Designing a nanobody against a response regulator receiver domain

The target is a response regulator receiver domain: MKVWAATRDSQVIDLLNTAIRMRWPNSGSLIVPDISDQEAPSQIKGCDLAIVDTCLDIVDANEIIHQIRRDSEVPVLALSNSKGDQGVTARALANGADDYIFKPVEIIELIFHIEAVAGIKHSARG

Starting nanobody, numbered sequentially along the chain: DVQLVESGGGSVQAGGSLRLSCAASGRTSGIRVMAWFRQAPGKEREFVVAILIRSGGTSYADSVKGRFTISVDNAKDTVYLQMNSLKPEDTAVYYCAAIVRPGGSLRTYRYWGLGTQVTVSS

This is the structural model for those sequences.
């Protein structure tokens, strides 16, 4: 399991490292790109999952999701802060996120969503 | 499967108003999000607005905030886009999208309408 995570939230990064080590101790890896770097989307090739934190002010998370979906079929899991920001969640799904979780996230819930979303292959319908 | 049919497009002078409709049919019970996108000639398709069907949470593109309003008639599985104070820059084909997660499924599906033309003249 190789996870690409666009976030600067240190609590999220620590949780992801723990979840990956617990579930994929021999084969798991986490990439946390410098999201100000134009090469960040190119690093997603060969990853099983992209995680995009929608709570960052320094970049437009929806633009990251759009670029991933345009250039890749890698599944996307969005992280959102609260029930009160459901418009951001709606926009993330509209731009190509496959699912979302609200922070704070429990470790078992995170592992479940990572496995569920990483197994998704994109198909065009319509 | 979900089918989406847009209507209400047309031509209007700048400052005018139009109301778009998007009627969803088929297996609509799993629709989580309805959205509008638009594509002007020679440009990439761009986000306009999305709504989370169950909660009513909305997000608008900055370029349309305060001028456009999305609403939903769940009884008719129809979403509306009220477009006021239209500008020539709003000229585009407007596409309805539905984000669907069928009951008991981990899979998310995205469906598009065929689009409706909106033309705003100076």

All structures and effects on binding described here come from computation, not experiment.

Round 1. What does A50F do in the binder's CDR2? Result: The variant is expected to be a weaker binder than the starting design. Ala50 rests against Ala90 on a target helix, and with phenylalanine no reliable complex emerges. The ring may be too large for this close fit.

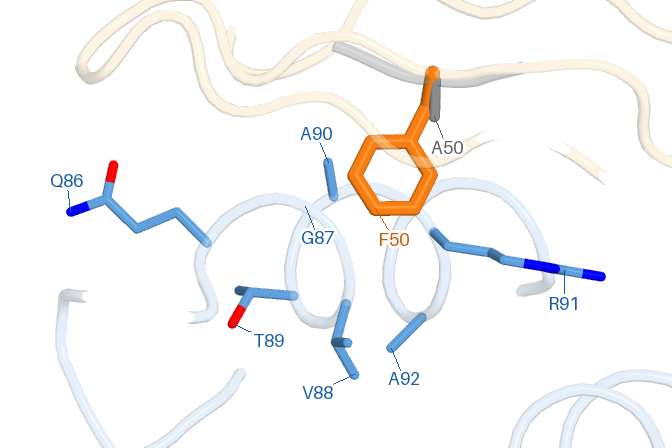
A50F laid onto the earlier pose near target Gly87, Ala90 and Arg91, with the old side chain gray, the new one orange and target residues blue. In every panel, a dashed line is a polar contact in that particular model; the text goes by what most predictions agree on, which may be fewer bonds.

Round 2. How does R101F/R107S in CDR3 fare? Result: A weaker binder is expected. In the current lead, still the starting design, Arg101 forms a salt bridge with target Asp99, while Arg107 only grazes target Ile120. The variant's placement is uncertain. Losing the bridge is a plausible cause, but the two mutations cannot be separated.

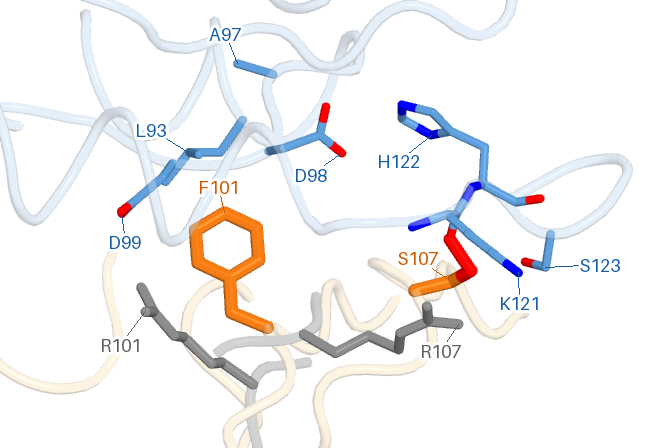
R101F/R107S with target Asp98, Asp99 and Lys121.

Round 3. What follows from R110V in CDR3? Result: This is expected to be a weaker binder. Arg110 lies against Gly96 in a target loop, and the valine variant has no dependable pose. A short, branched side chain may lack the reach and polarity suited to that stretch of backbone.

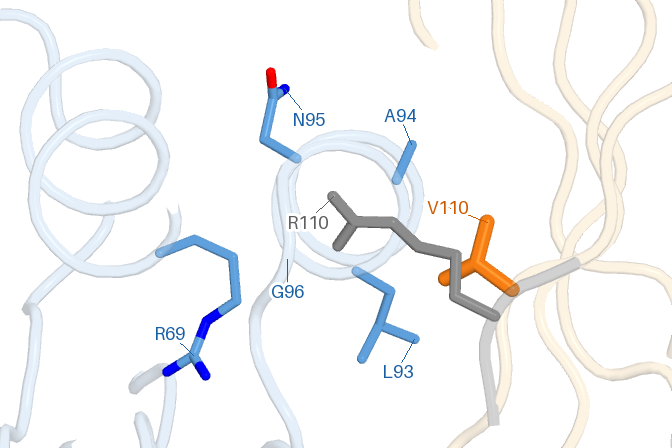
R110V with target Ala94, Asn95 and Gly96.

Round 4. What about R107L in CDR3? Result: It too is expected to be a weaker binder, and its docking is unresolved. Leucine might seem a natural partner for target Ile120, which Arg107 just brushes. That faint contact does not explain the loss.

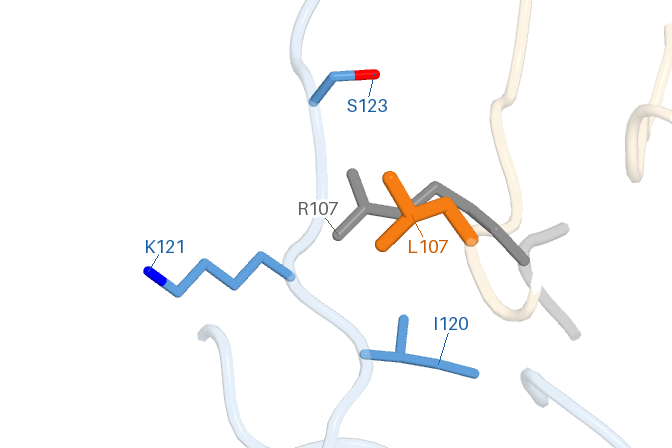
R107L with target Ile120, Lys121 and Ser123.

Round 5. How does L52I/Y109W, spanning CDR2 and CDR3, compare? Result: The pair is expected to make a weaker binder. Leu52 leans on target Ala90, whereas Tyr109 has no lasting target contact. Isoleucine branches closer to the backbone and tryptophan adds bulk, but without a trustworthy complex neither can be singled out.

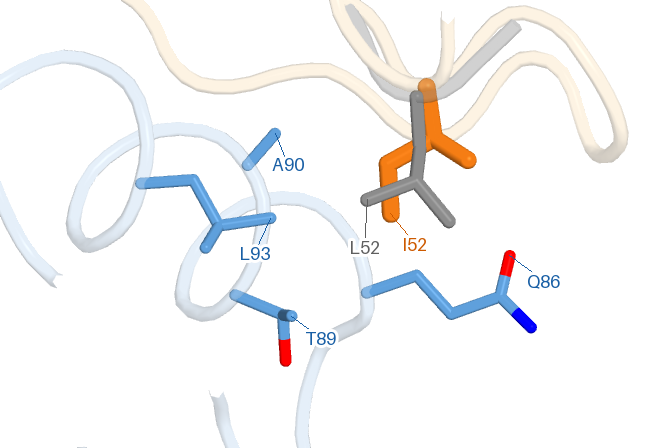
L52I with target Gln86, Ala90 and Leu93.

Round 6. What happens with Y109F in CDR3? Result: Again the expectation is a weaker binder, with no clear binding position. Only a hydroxyl is removed, from a residue that holds no steady contact with the target, so the contacts offer no explanation.

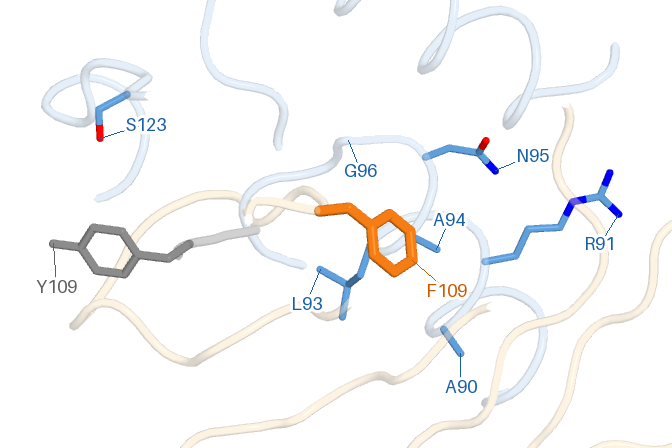
Y109F laid onto the earlier pose, with target Leu93, Ala94 and Asn95.

Round 7. Where does A50S in CDR2 lead? Result: To what is expected to be a weaker binder. Serine adds a hydroxyl where Ala50 meets target Ala90, and the complex becomes uncertain. Together with round 1, this suggests a spot that prefers a side chain both small and nonpolar.

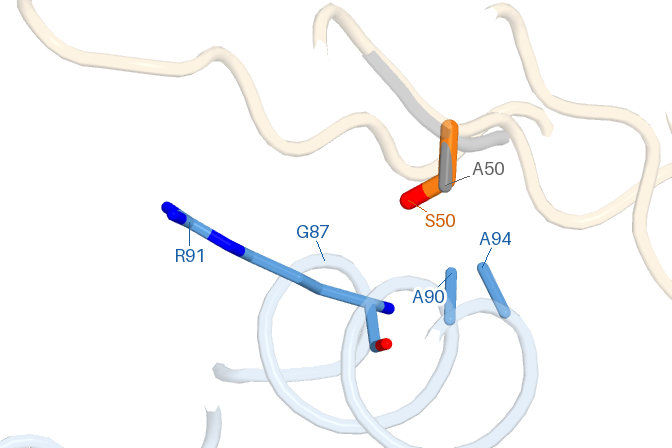
A50S laid onto the earlier pose, with target Gly87, Ala90 and Ala94.

Round 8. What is the effect of G57T/S59T in CDR2? Result: The double mutant is expected to be a weaker binder. Gly57 skims target Gln86, Gly87 and Ala90, and Ser59 sits against target Gly87 and Arg91. No convincing pose is found. Either threonine could crowd this close approach to the helix.

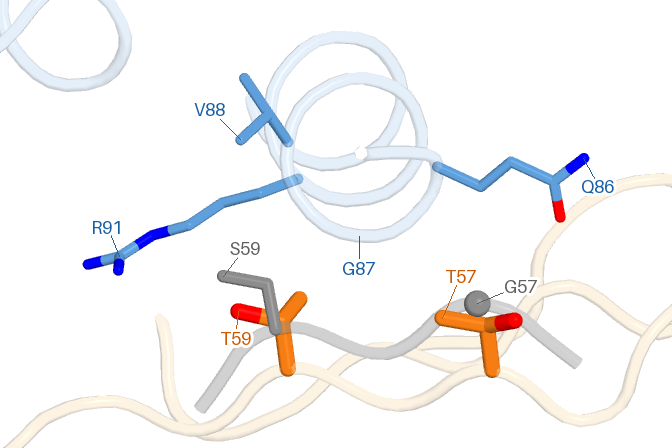
G57T/S59T with target Gln86, Gly87 and Arg91.

Round 9. And G57N/R107Y, in CDR2 and CDR3? Result: A weaker binder is expected, one that cannot be placed reliably. Both original residues touch the target only lightly, Gly57 around Gln86 and Arg107 at Ile120. Lost glycine flexibility or lost charge could matter, but the contacts do not decide between them.

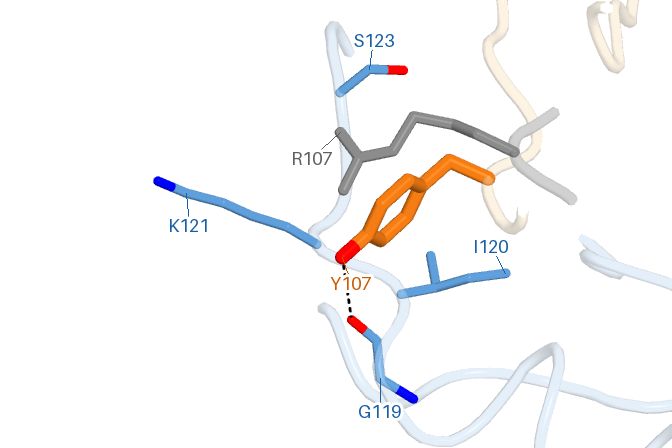
R107Y with target Gly119, Ile120 and Lys121.

Round 10. What does R110Y bring to CDR3? Result: The variant is expected to be a weaker binder. Tyrosine replaces the arginine beside target Gly96, leaving the pose in doubt. Since valine also fared worse, size alone seems insufficient, and arginine's flexible, charged side chain may be what suits this loop.

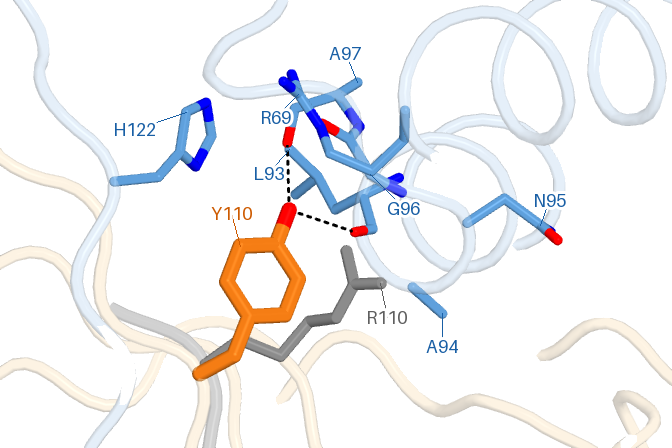
R110Y with target Ala94, Asn95 and Gly96.

Round 11. How does L106F in CDR3 fare? Result: It is expected to be a stronger binder and becomes the current lead. Leu106 contacts target Ala116, while Phe106 covers both Ala116 and Ile120. The broader ring probably buries more of this hydrophobic patch. Binder Arg110 also gains a hydrogen bond to the backbone of target Ala94.

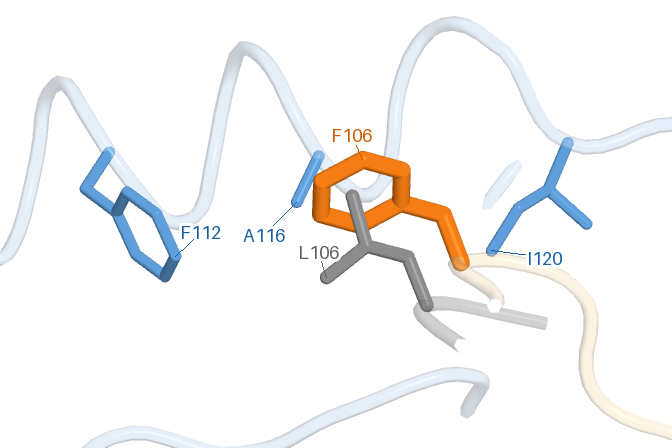
L106F with target Phe112, Ala116 and Ile120.

Round 12. What comes of R32S/F106A, in CDR1 and CDR3? Result: This is expected to be a much weaker binder than the current lead, with no credible pose. Arg32 hydrogen-bonds to Tyr100 on a target strand, and Phe106 covers target Ala116 and Ile120. Both replacements are probably too short for those roles, though their shares of the loss are unknown.

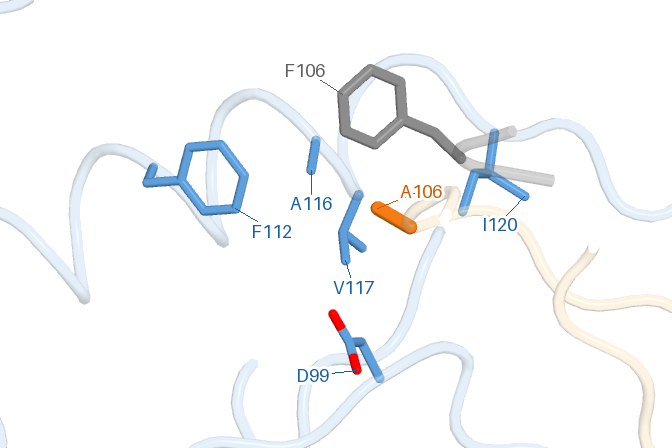
F106A laid onto the earlier pose, with target Ala116, Val117 and Ile120.

Round 13. What does L52D do in CDR2? Result: A much stronger binder is expected, and L52D joins L106F in the current lead. Leu52, by now modelled against target Gln86, gives way to an aspartate touching the same residue. A polar group may suit that glutamine better. Binder Arg45, in the framework, also gains a backbone hydrogen bond to target His66, although these contacts hardly account for so large a gain.

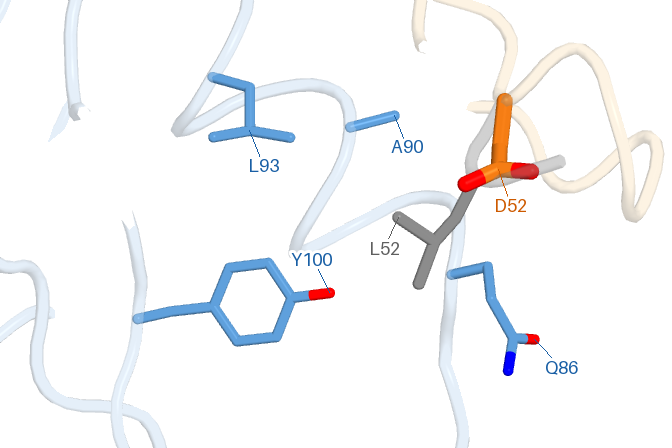
L52D with target Gln86, Ala90 and Leu93.

Round 14. How does T28I/Y109K, in CDR1 and CDR3, compare? Result: It is expected to be a stronger binder, and both mutations enter the current lead. Neither position contacts the target steadily, before or after, but binder Arg32 recovers its hydrogen bond to target Tyr100. The benefit may be indirect, perhaps through loop shape, and cannot be assigned to either mutation.

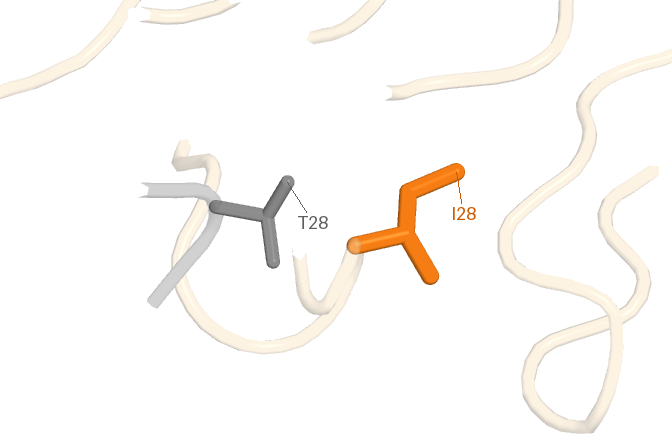
T28I, with the old binder laid onto the new pose and no target residue close enough to be drawn.

Round 15. What about I99V in CDR3? Result: The variant is expected to be about as strong a binder as the current lead, which stays unchanged. Ile99 touches target Leu93 and Ala94, while the shorter valine keeps only Leu93. A new hydrogen bond from binder Arg110 to the backbone of target Asn95 may offset that loss.

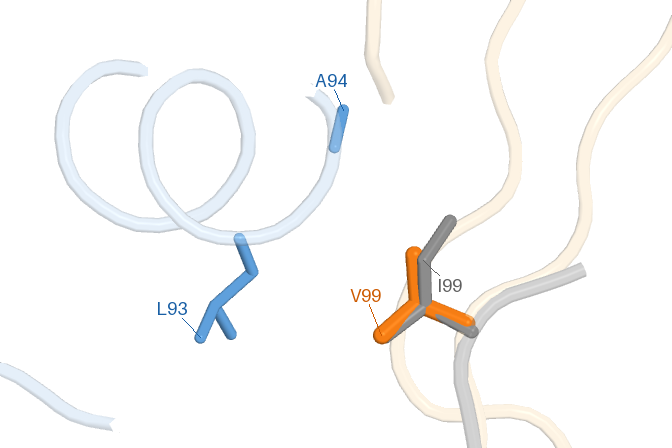
I99V with target Leu93 and Ala94.

Round 16. What follows from G57P in CDR2? Result: A weaker binder is expected, so the mutation is not kept. Gly57 grazes target Gln86 and Gly87, and Pro57 presses on Gln86. Binder Arg110 gains a hydrogen bond to the backbone of target Asn95, but binder Asp52 and Ser55 lose Gln86, and binder Tyr60 loses its backbone hydrogen bond to target Arg91. Proline seems to buy one contact at its neighbors' expense.

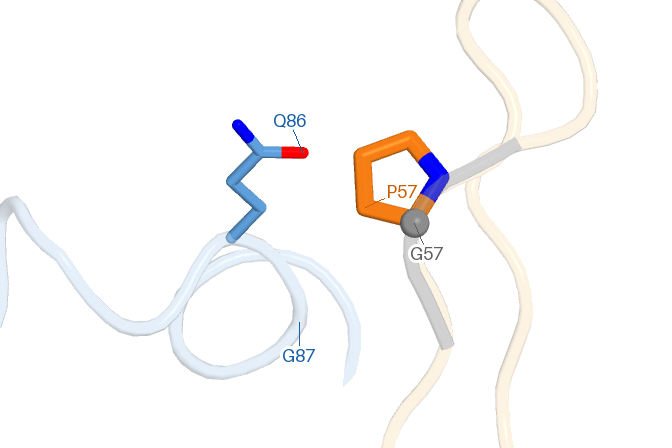
G57P with target Gln86 and Gly87.

The best design is the lead from round 14, carrying T28I/L52D/L106F/Y109K. Its interface is predicted with confidence, and it is expected to be a much stronger binder than the starting design.

Final sequence: DVQLVESGGGSVQAGGSLRLSCAASGRISGIRVMAWFRQAPGKEREFVVAIDIRSGGTSYADSVKGRFTISVDNAKDTVYLQMNSLKPEDTAVYYCAAIVRPGGSFRTKRYWGLGTQVTVSS

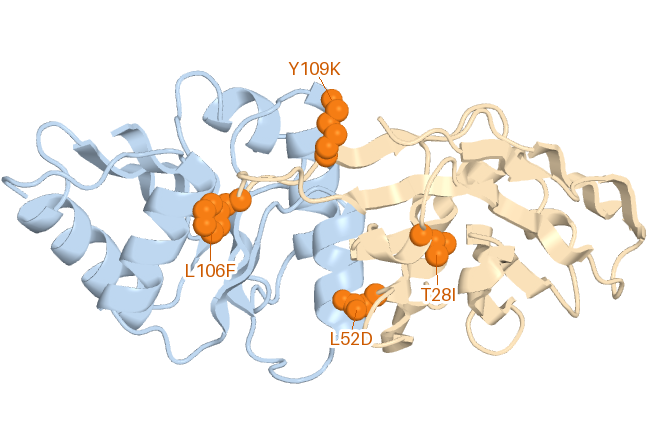
The final complex, with the target pale blue, the binder pale orange and side chains that differ from the start as orange spheres.

What does this target want from a binder? The predictions favor close, largely nonpolar packing on the helix bearing target Ala90, Leu93 and Ala94, supplied by binder Val33, Ala50 and Ile99, with valine tolerated at 99. Framework Phe37 and Phe47 extend this surface. Near target Gln86 and Gly87, they favor aspartate at binder position 52 and keeping the small Gly57 and Ser59. At binder position 106 they favor an aromatic ring, which in the final model lies on target Ala116 and Val117.

Polar contacts surround this packing. Binder Arg32 hydrogen-bonds to target Tyr100, Arg101 to the backbone of target Asp98, and Arg110 to that of target Ala94. Binder Arg107 now forms a salt bridge with Asp98, despite lying near the like-charged target Arg69. Binder Thr108 also engages Asp98, and framework Glu44 pairs with target Arg70, though neither was varied.

The predictions argue against bulk or a hydroxyl at binder position 50, proline at 57, and the uncharged replacements tried for Arg107 and Arg110. They also favor keeping Arg32 and Arg101, although each was changed only alongside another mutation.